# Designing a nanobody against a DUF1573 domain-containing protein

Target, a DUF1573 domain-containing protein from Reichenbachiella: MKNVILALGLIVALSAFHMTKENSFVWAKTLHNYGQIKQGVPVSTSFDFVNDGDVPLLILSAKASCGCTVADYTKGEIKPGEKGHVRTTYNAAKTGSFQKSITVQPSVGAPVQLMIKGEVIQ

Starting nanobody, numbered sequentially along the chain: EVQLVESGGGLVQAGGSLRLSCAASGSTISGKFMGWYRQAPGKQRVVVASISSNGVTAYSNSVKGRFTISRDNAKNTVYLQMNSLKPEDTAVYYCWLITRSGTMYWGQGTQVTVSS

In silico complex, binder last:
Amino acid sequence: MKNVILALGLIVALSAFHMTKENSFVWAKTLHNYGQIKQGVPVSTSFDFVNDGDVPLLILSAKASCGCTVADYTKGEIKPGEKGHVRTTYNAAKTGSFQKSITVQPSVGAPVQLMIKGEVIQ
Amino acid sequence: EVQLVESGGGLVQAGGSLRLSCAASGSTISGKFMGWYRQAPGKQRVVVASISSNGVTAYSNSVKGRFTISRDNAKNTVYLQMNSLKPEDTAVYYCWLITRSGTMYWGQGTQVTVSS
Repeated sequence: MKNVILALGLIVALSAFHMTKENSFVWAKTLHNYGQIKQGVPVSTSFDFVNDGDVPLLILSAKASCGCTVADYTKGEIKPGEKGHVRTTYNAAKTGSFQKSITVQPSVGAPVQLMIKGEVIQ
Repeated sequence: EVQLVESGGGLVQAGGSLRLSCAASGSTISGKFMGWYRQAPGKQRVVVASISSNGVTAYSNSVKGRFTISRDNAKNTVYLQMNSLKPEDTAVYYCWLITRSGTMYWGQGTQVTVSS
């Protein structure tokens, strides 16, 4: 009886440490490096995810750090186990190195930062 | 046209409670994904709670255990019961609703002020 009580207490403690996640989206990538790209030729990438949680979620907003980047995202409810995306297009208007962010706000949980980087050449 | 009107905000001392209401018109709320976010002056909006199309609730960690979202289909109203309020909860609270097609509606907000 003592050993069973101790084992149950340990299991509960370990389970409690396992249950702290706020955001249930699991992203295939959160950073995309375009490398060298040509000035004035827009480039696009998709940040794909799955809802790995046990509650339905949705994306409330996906906002880029500058007007040089446009974000489009999965609309509507994303059920547990379903996939979604945030697609970005960078206009490549200015030469030189760039690093831009897209802030994604789920229906609950902390915002997620997605990043693009690269270098625009003539 | 869907309209959302928040009410029930006000001034309350730390440790107190408030119940916010979000009355909908122009659409039934049954089967809609709905929720609350809040925004303090000069700060980014923060999500608070949601209730899914099938009634599954979710909460941000900062309010879990203190706030409860619920839905009354007969009154076409979503509620946010806020208990054990803290000065950090001071913000304008906004209700939102999203349709199955992904169209989002939100209200004009109600002010909640928690004094220490």

Every structure and binding effect here is a computed estimate, not a measurement.

## S52R and W96F

Q: Would S52R with W96F likely compromise the binder's hold on the target?

A: Yes, likely severely, so the starting sequence remains the working design. The binder's S52, in CDR2, rests against target P56, while W96, in CDR3, lies across target L58, L60 and S107. The variant has no reliable predicted placement. Arginine may crowd the proline, or phenylalanine may cover too little of the leucines; the pair cannot tell us which.

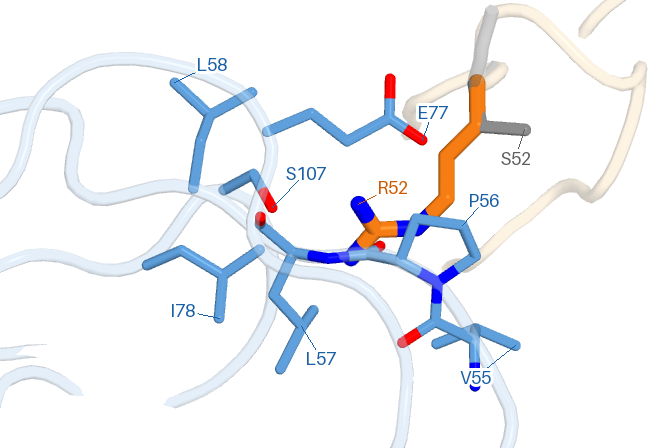
S52R, with the variant laid onto the earlier pose, showing the old side chain in gray, the new in orange, and target residues including P56 and E77 in blue. Only one of the repeated predictions is pictured each time, with dashes for its possible hydrogen bonds; the text follows the consensus of the predictions, so the two can differ.

## I98V

Q: Is this binder improved by I98V?

A: It appears so: predicted binding is better, and V98 enters the working design. This CDR3 position touches target L58 as either isoleucine or valine, and the binder's N61 loses its packing against target E22. Valine keeps a branched, nonpolar surface with one carbon fewer. It may fit more comfortably, though the contacts do not explain the gain.

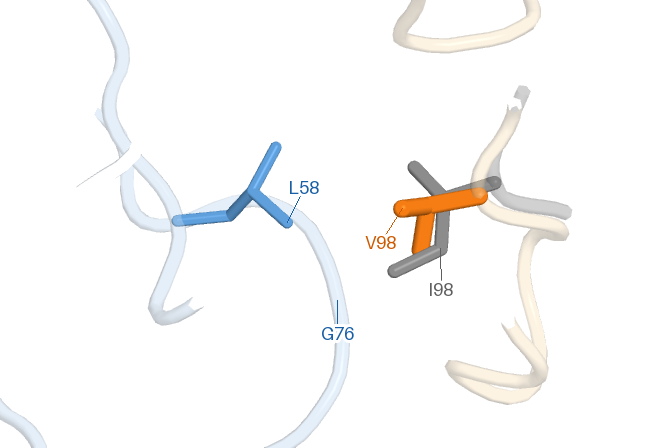
I98V beside target L58 and G76.

## W96H and S101D

Q: Would the variant with W96H and S101D bind less well than the working design?

A: Yes, far less well by prediction, and neither swap is kept. Histidine puts a smaller, more polar ring where tryptophan covered target L58 and L60. S101, in CDR3, only grazed target K75. An aspartate could in principle attract that lysine, but no dependable complex emerges. The lost tryptophan is the likelier cause, though it is not isolated here.

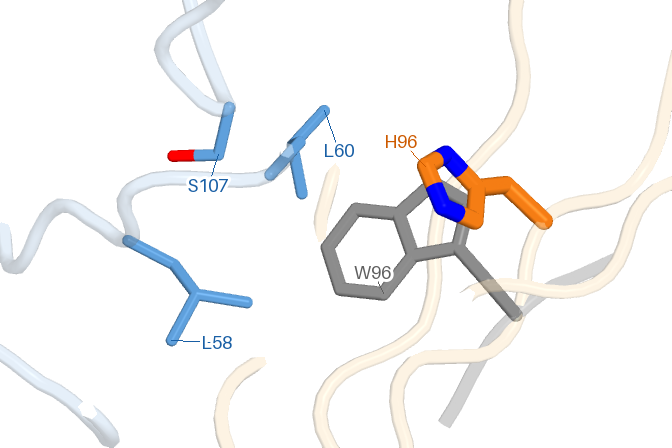
W96H with target L58, L60 and S107.

## S101T

Q: Is S101T tolerated without loss of affinity?

A: Yes, predicted affinity is about unchanged, and the working design keeps S101. Serine and threonine both just brush target K75. At the fringe of the interface, an extra methyl group presumably finds little to touch.

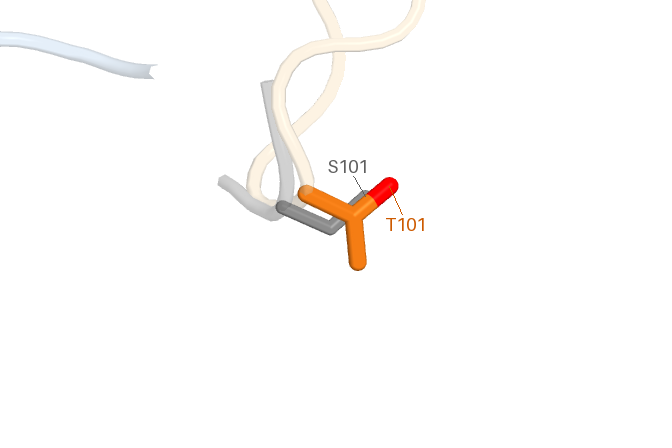
S101T, with no target residue close enough to be drawn.

## V56I and Y59K

Q: Would V56I with Y59K likely weaken the binder's grip?

A: Unlikely; the grip probably stays about the same, and the swaps are not adopted. Both lie in CDR2. Isoleucine meets target V55 and P56 just as valine did, and lysine skims target V108 as lightly as tyrosine. The binder's N61 regains contact with target E22. One swap preserves nonpolar character and the other is peripheral, which may be why so little changes.

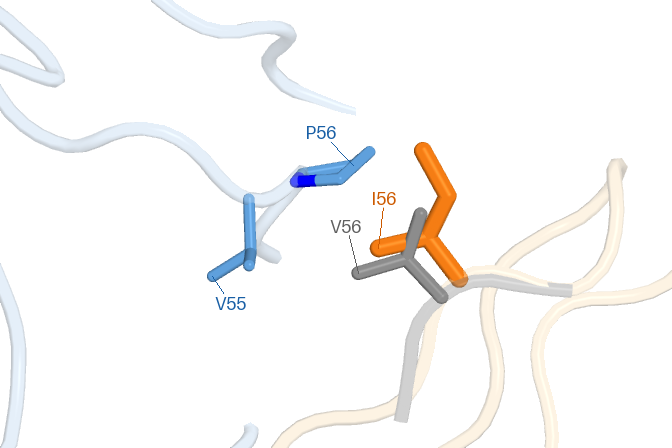
V56I against target V55 and P56.

## V98K and M104D

Q: Is the binder improved by V98K with M104D?

A: It appears not; predicted binding worsens sharply, and the working design stands. These CDR3 positions held nonpolar side chains, V98 against target L58 and M104 against target L60. With both charged, the binder has no credible modelled position. Burying a charge costs it its surrounding water, and leucine offers no polar partner in return, which plausibly explains the loss.

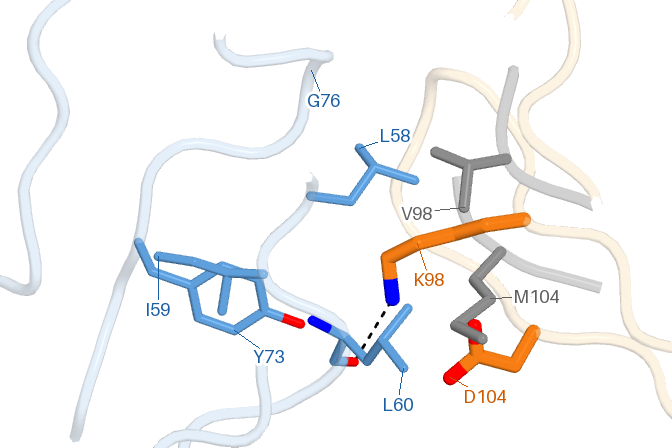
V98K and M104D near target L58, L60 and Y73.

## T57G and M104L

Q: Would the variant with T57G and M104L bind less well than the working design?

A: No, it is predicted to bind better, and both swaps carry forward. Position 57, in CDR2, only grazes target V55 before and after. L104 actually touches target L60 more lightly than methionine did. The gains lie elsewhere: binder S50 settles against target S107, and binder N61 against target E22. Glycine's flexibility or leucine's shape may let the binder seat differently, but neither can be credited alone.

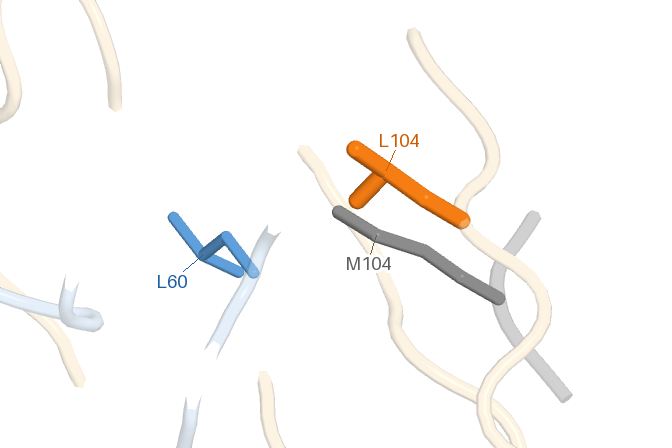
M104L beside target L60.

## F33P and G102H

Q: Are F33P and G102H tolerated without loss of affinity?

A: Yes, and predicted affinity even improves, so both join the working design. In CDR1, F33 reached target P56, L57, L58 and E77; proline retains L58 and E77. In CDR3, histidine leans on target K75, which glycine scarcely reached.

Binder Y37 and S50 now hydrogen-bond to the backbone of target P106 and S107, respectively. Binder W96 gains packing against target L58, while binder V47 leaves target Q105. A compact proline may let the surfaces close up, or histidine may add support at the edge; their shares are unknown.

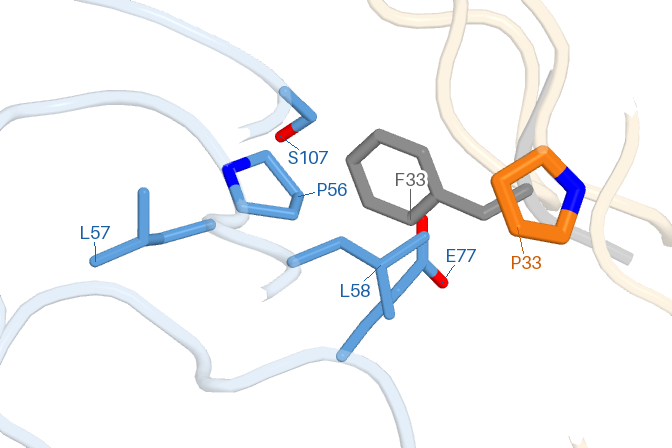
F33P with target P56, L57, L58 and E77.

## P33F and L104E

Q: Would P33F with L104E likely compromise the hold on the target?

A: Yes, likely by a wide margin, and both are dropped. In the working design, P33 contacts target L58 and E77, and L104 now sits against target L60. The variant cannot be placed with confidence. Since earlier designs accommodated F33, suspicion falls on the glutamate, which, like D104, brings negative charge to a leucine. That remains an inference.

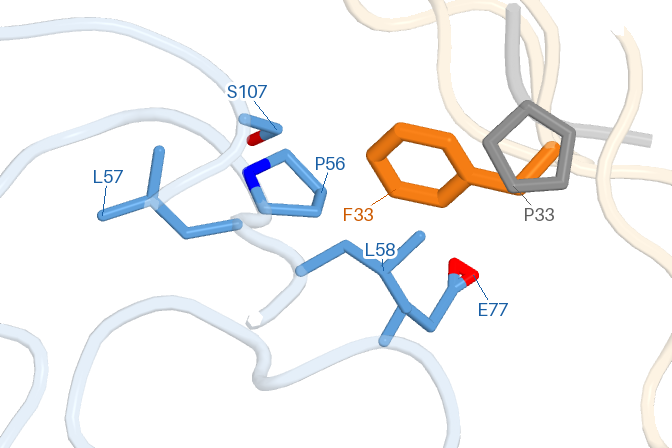
P33F near target P56, L58 and E77.

## S52V and L104W

Q: Is this binder improved by S52V with L104W?

A: It appears not; modelled binding worsens, so S52 and L104 stay. Valine keeps target P56 and adds E77, while tryptophan extends from target L60 to S61 and Q105. Binder Q44, R45 and V46 also find target P111, Q105 and G109, respectively.

However, binder Y37 loses target L60 and its hydrogen bond to P106, and binder W96 loses target L58. The added bulk may shift the binder, trading central contacts for less useful ones.

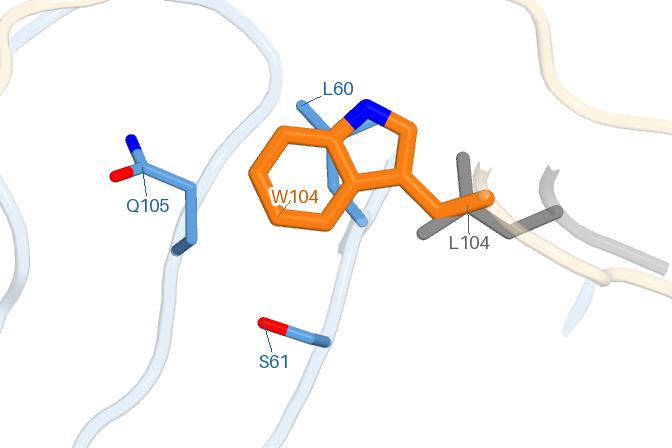
L104W with target L60, S61 and Q105.

## S50D and S52N

Q: Would the variant with S50D and S52N bind less well than the working design?

A: Yes, it is expected to bind much less well, and both CDR2 serines are retained. S50 nestles against target S107 and hydrogen-bonds to its backbone, while S52 rests on target P56. The variant yields no trustworthy arrangement. Both replacements can hydrogen-bond, but they are larger and aspartate is charged, so they may not suit such close quarters.

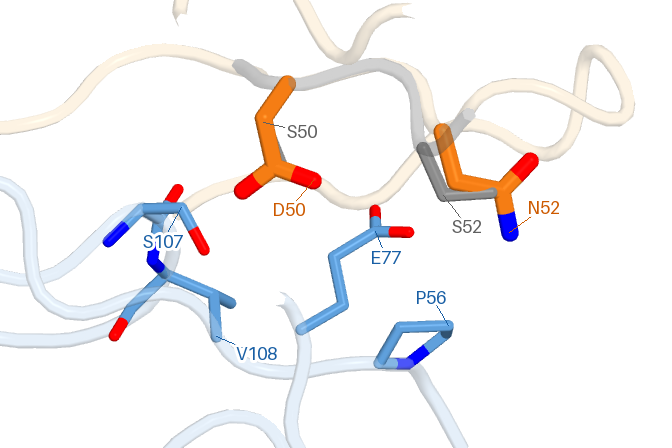
S50D and S52N, with the variant laid onto the earlier pose, near target P56, E77, S107 and V108.

## S50G and Y59N

Q: Are S50G and Y59N tolerated without loss of affinity?

A: No, much predicted affinity is lost, and the working design is unchanged. Glycine removes the side chain that met target S107, and the complex no longer models convincingly. Binder Y59 had no steady target contact, which points toward position 50, although asparagine could also unsettle the nanobody itself.

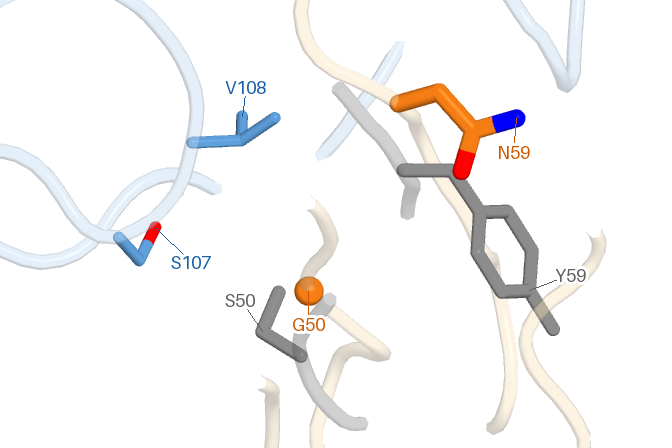
S50G and Y59N near target S107 and V108.

## L104K

Q: Would L104K likely loosen the binder's hold?

A: Yes, likely loosening it, so leucine stays. Lysine still lies against target L60 and adds hydrogen bonds to that residue's backbone and to target Y73. Binder V47 regains target Q105. But binder Y37 and S50 lose their bonds to the target backbone, and binder W106 leaves target L60. Lysine's long hydrocarbon stem may partly stand in for leucine, while satisfying its charged tip may draw the binder out of position.

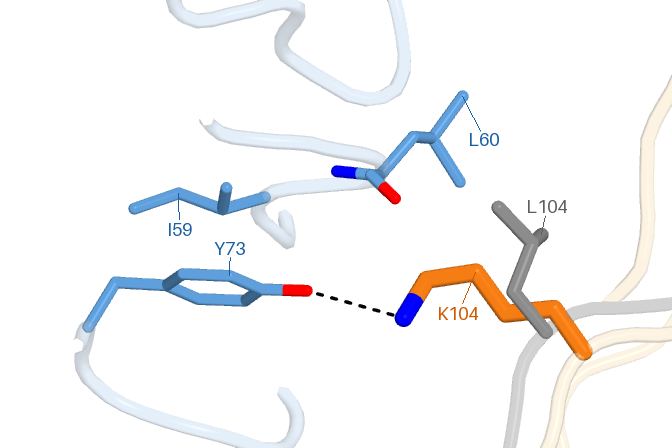
L104K with target I59, L60 and Y73.

## P33V and W96V

Q: Is the binder improved by P33V with W96V?

A: It appears not; computed binding falls steeply, and neither swap is kept. P33 and W96 share target L58, with the proline also reaching E77 and the tryptophan L60 and S107. The variant has no well-defined placement. Valine is nonpolar but far smaller than tryptophan and may leave a hollow; losing proline's rigidity could also contribute.

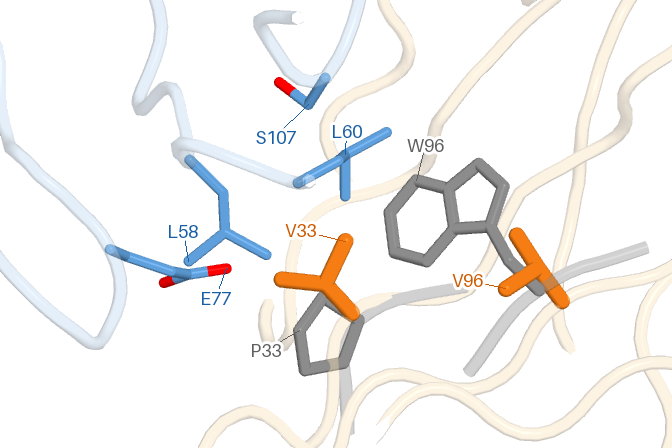
P33V and W96V with target L58, L60, E77 and S107.

## S50A

Q: Would the S50A variant bind less well than the working design?

A: Yes, less well according to the prediction, and serine is retained. Alanine still touches target S107, but the hydrogen bond to its backbone disappears. Binder Y37 also loses its bond to target P106, and binder L104 and W106 part from target L60, although binder V47 regains target Q105. Only a hydroxyl has been removed, suggesting that it helps align the wider interface.

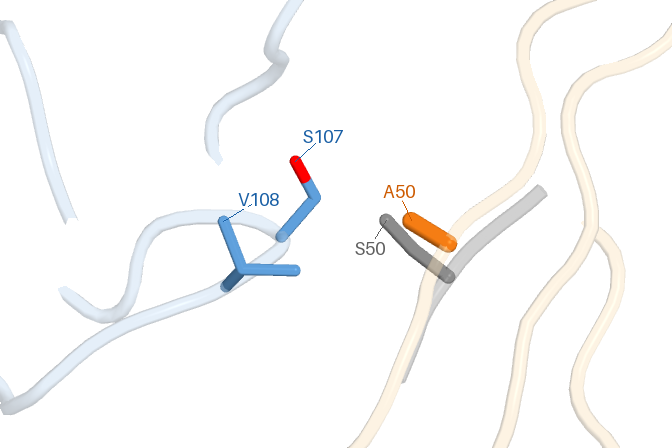
S50A beside target S107 and V108.

## W96T

Q: Is W96T tolerated without loss of affinity?

A: No, the predicted loss is large, and W96 stays. Small, polar threonine replaces the ring spanning target L58, L60 and S107, and no reliable bound arrangement remains. This swap stands alone, so it ties the loss to position 96. Together with the variants carrying F, H or V there, it suggests that tryptophan's breadth matters.

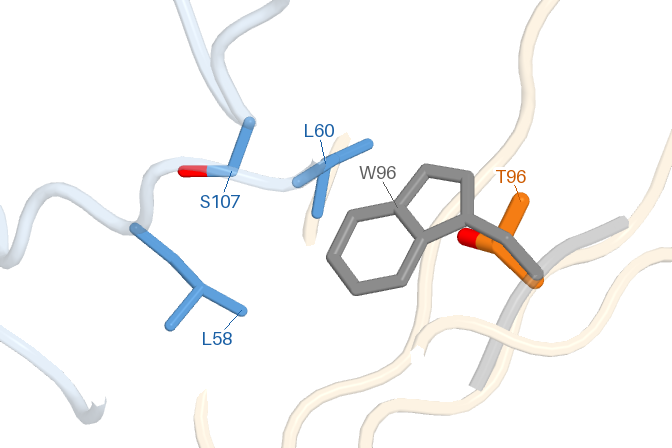
W96T, with the variant laid onto the earlier pose, near target L58, L60 and S107.

## The resulting design

The best design overall carries F33P, T57G, I98V, G102H and M104L. It is predicted to bind far better than the start, with moderate confidence in the modelled interface.

Final sequence: EVQLVESGGGLVQAGGSLRLSCAASGSTISGKPMGWYRQAPGKQRVVVASISSNGVGAYSNSVKGRFTISRDNAKNTVYLQMNSLKPEDTAVYYCWLVTRSHTLYWGQGTQVTVSS

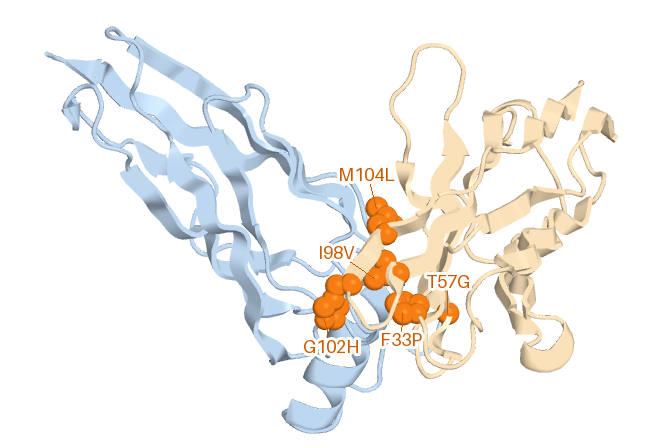
The whole final complex, with the target pale blue, the binder pale orange, and side chains that differ from the start as orange spheres.

## What this target wants

The predictions favor nonpolar cover for target L58 and L60. The binder's W96 spans both, P33 and V98 meet L58, and L104 joins framework Y37 and W106 around L60. Tryptophan is preferred at 96, with modestly sized nonpolar side chains at 98 and 104.

They also favor hydrogen bonds to the target backbone, from binder Y37 to P106 and from a small hydroxyl-bearing residue, S50, to S107. Around this center, binder S52 and V56 meet target P56, V47 and A58 meet target V108, and H102 meets target K75. Binder S53 and N61 hydrogen-bond to target E77 and E22, respectively.

The predictions argue against shrinking W96, removing the S50 hydroxyl, or placing charge against the target leucines. Enlarging 52 or 104 also looks risky, though that evidence comes mostly from paired swaps. New contacts are not favored when they cost the central ones.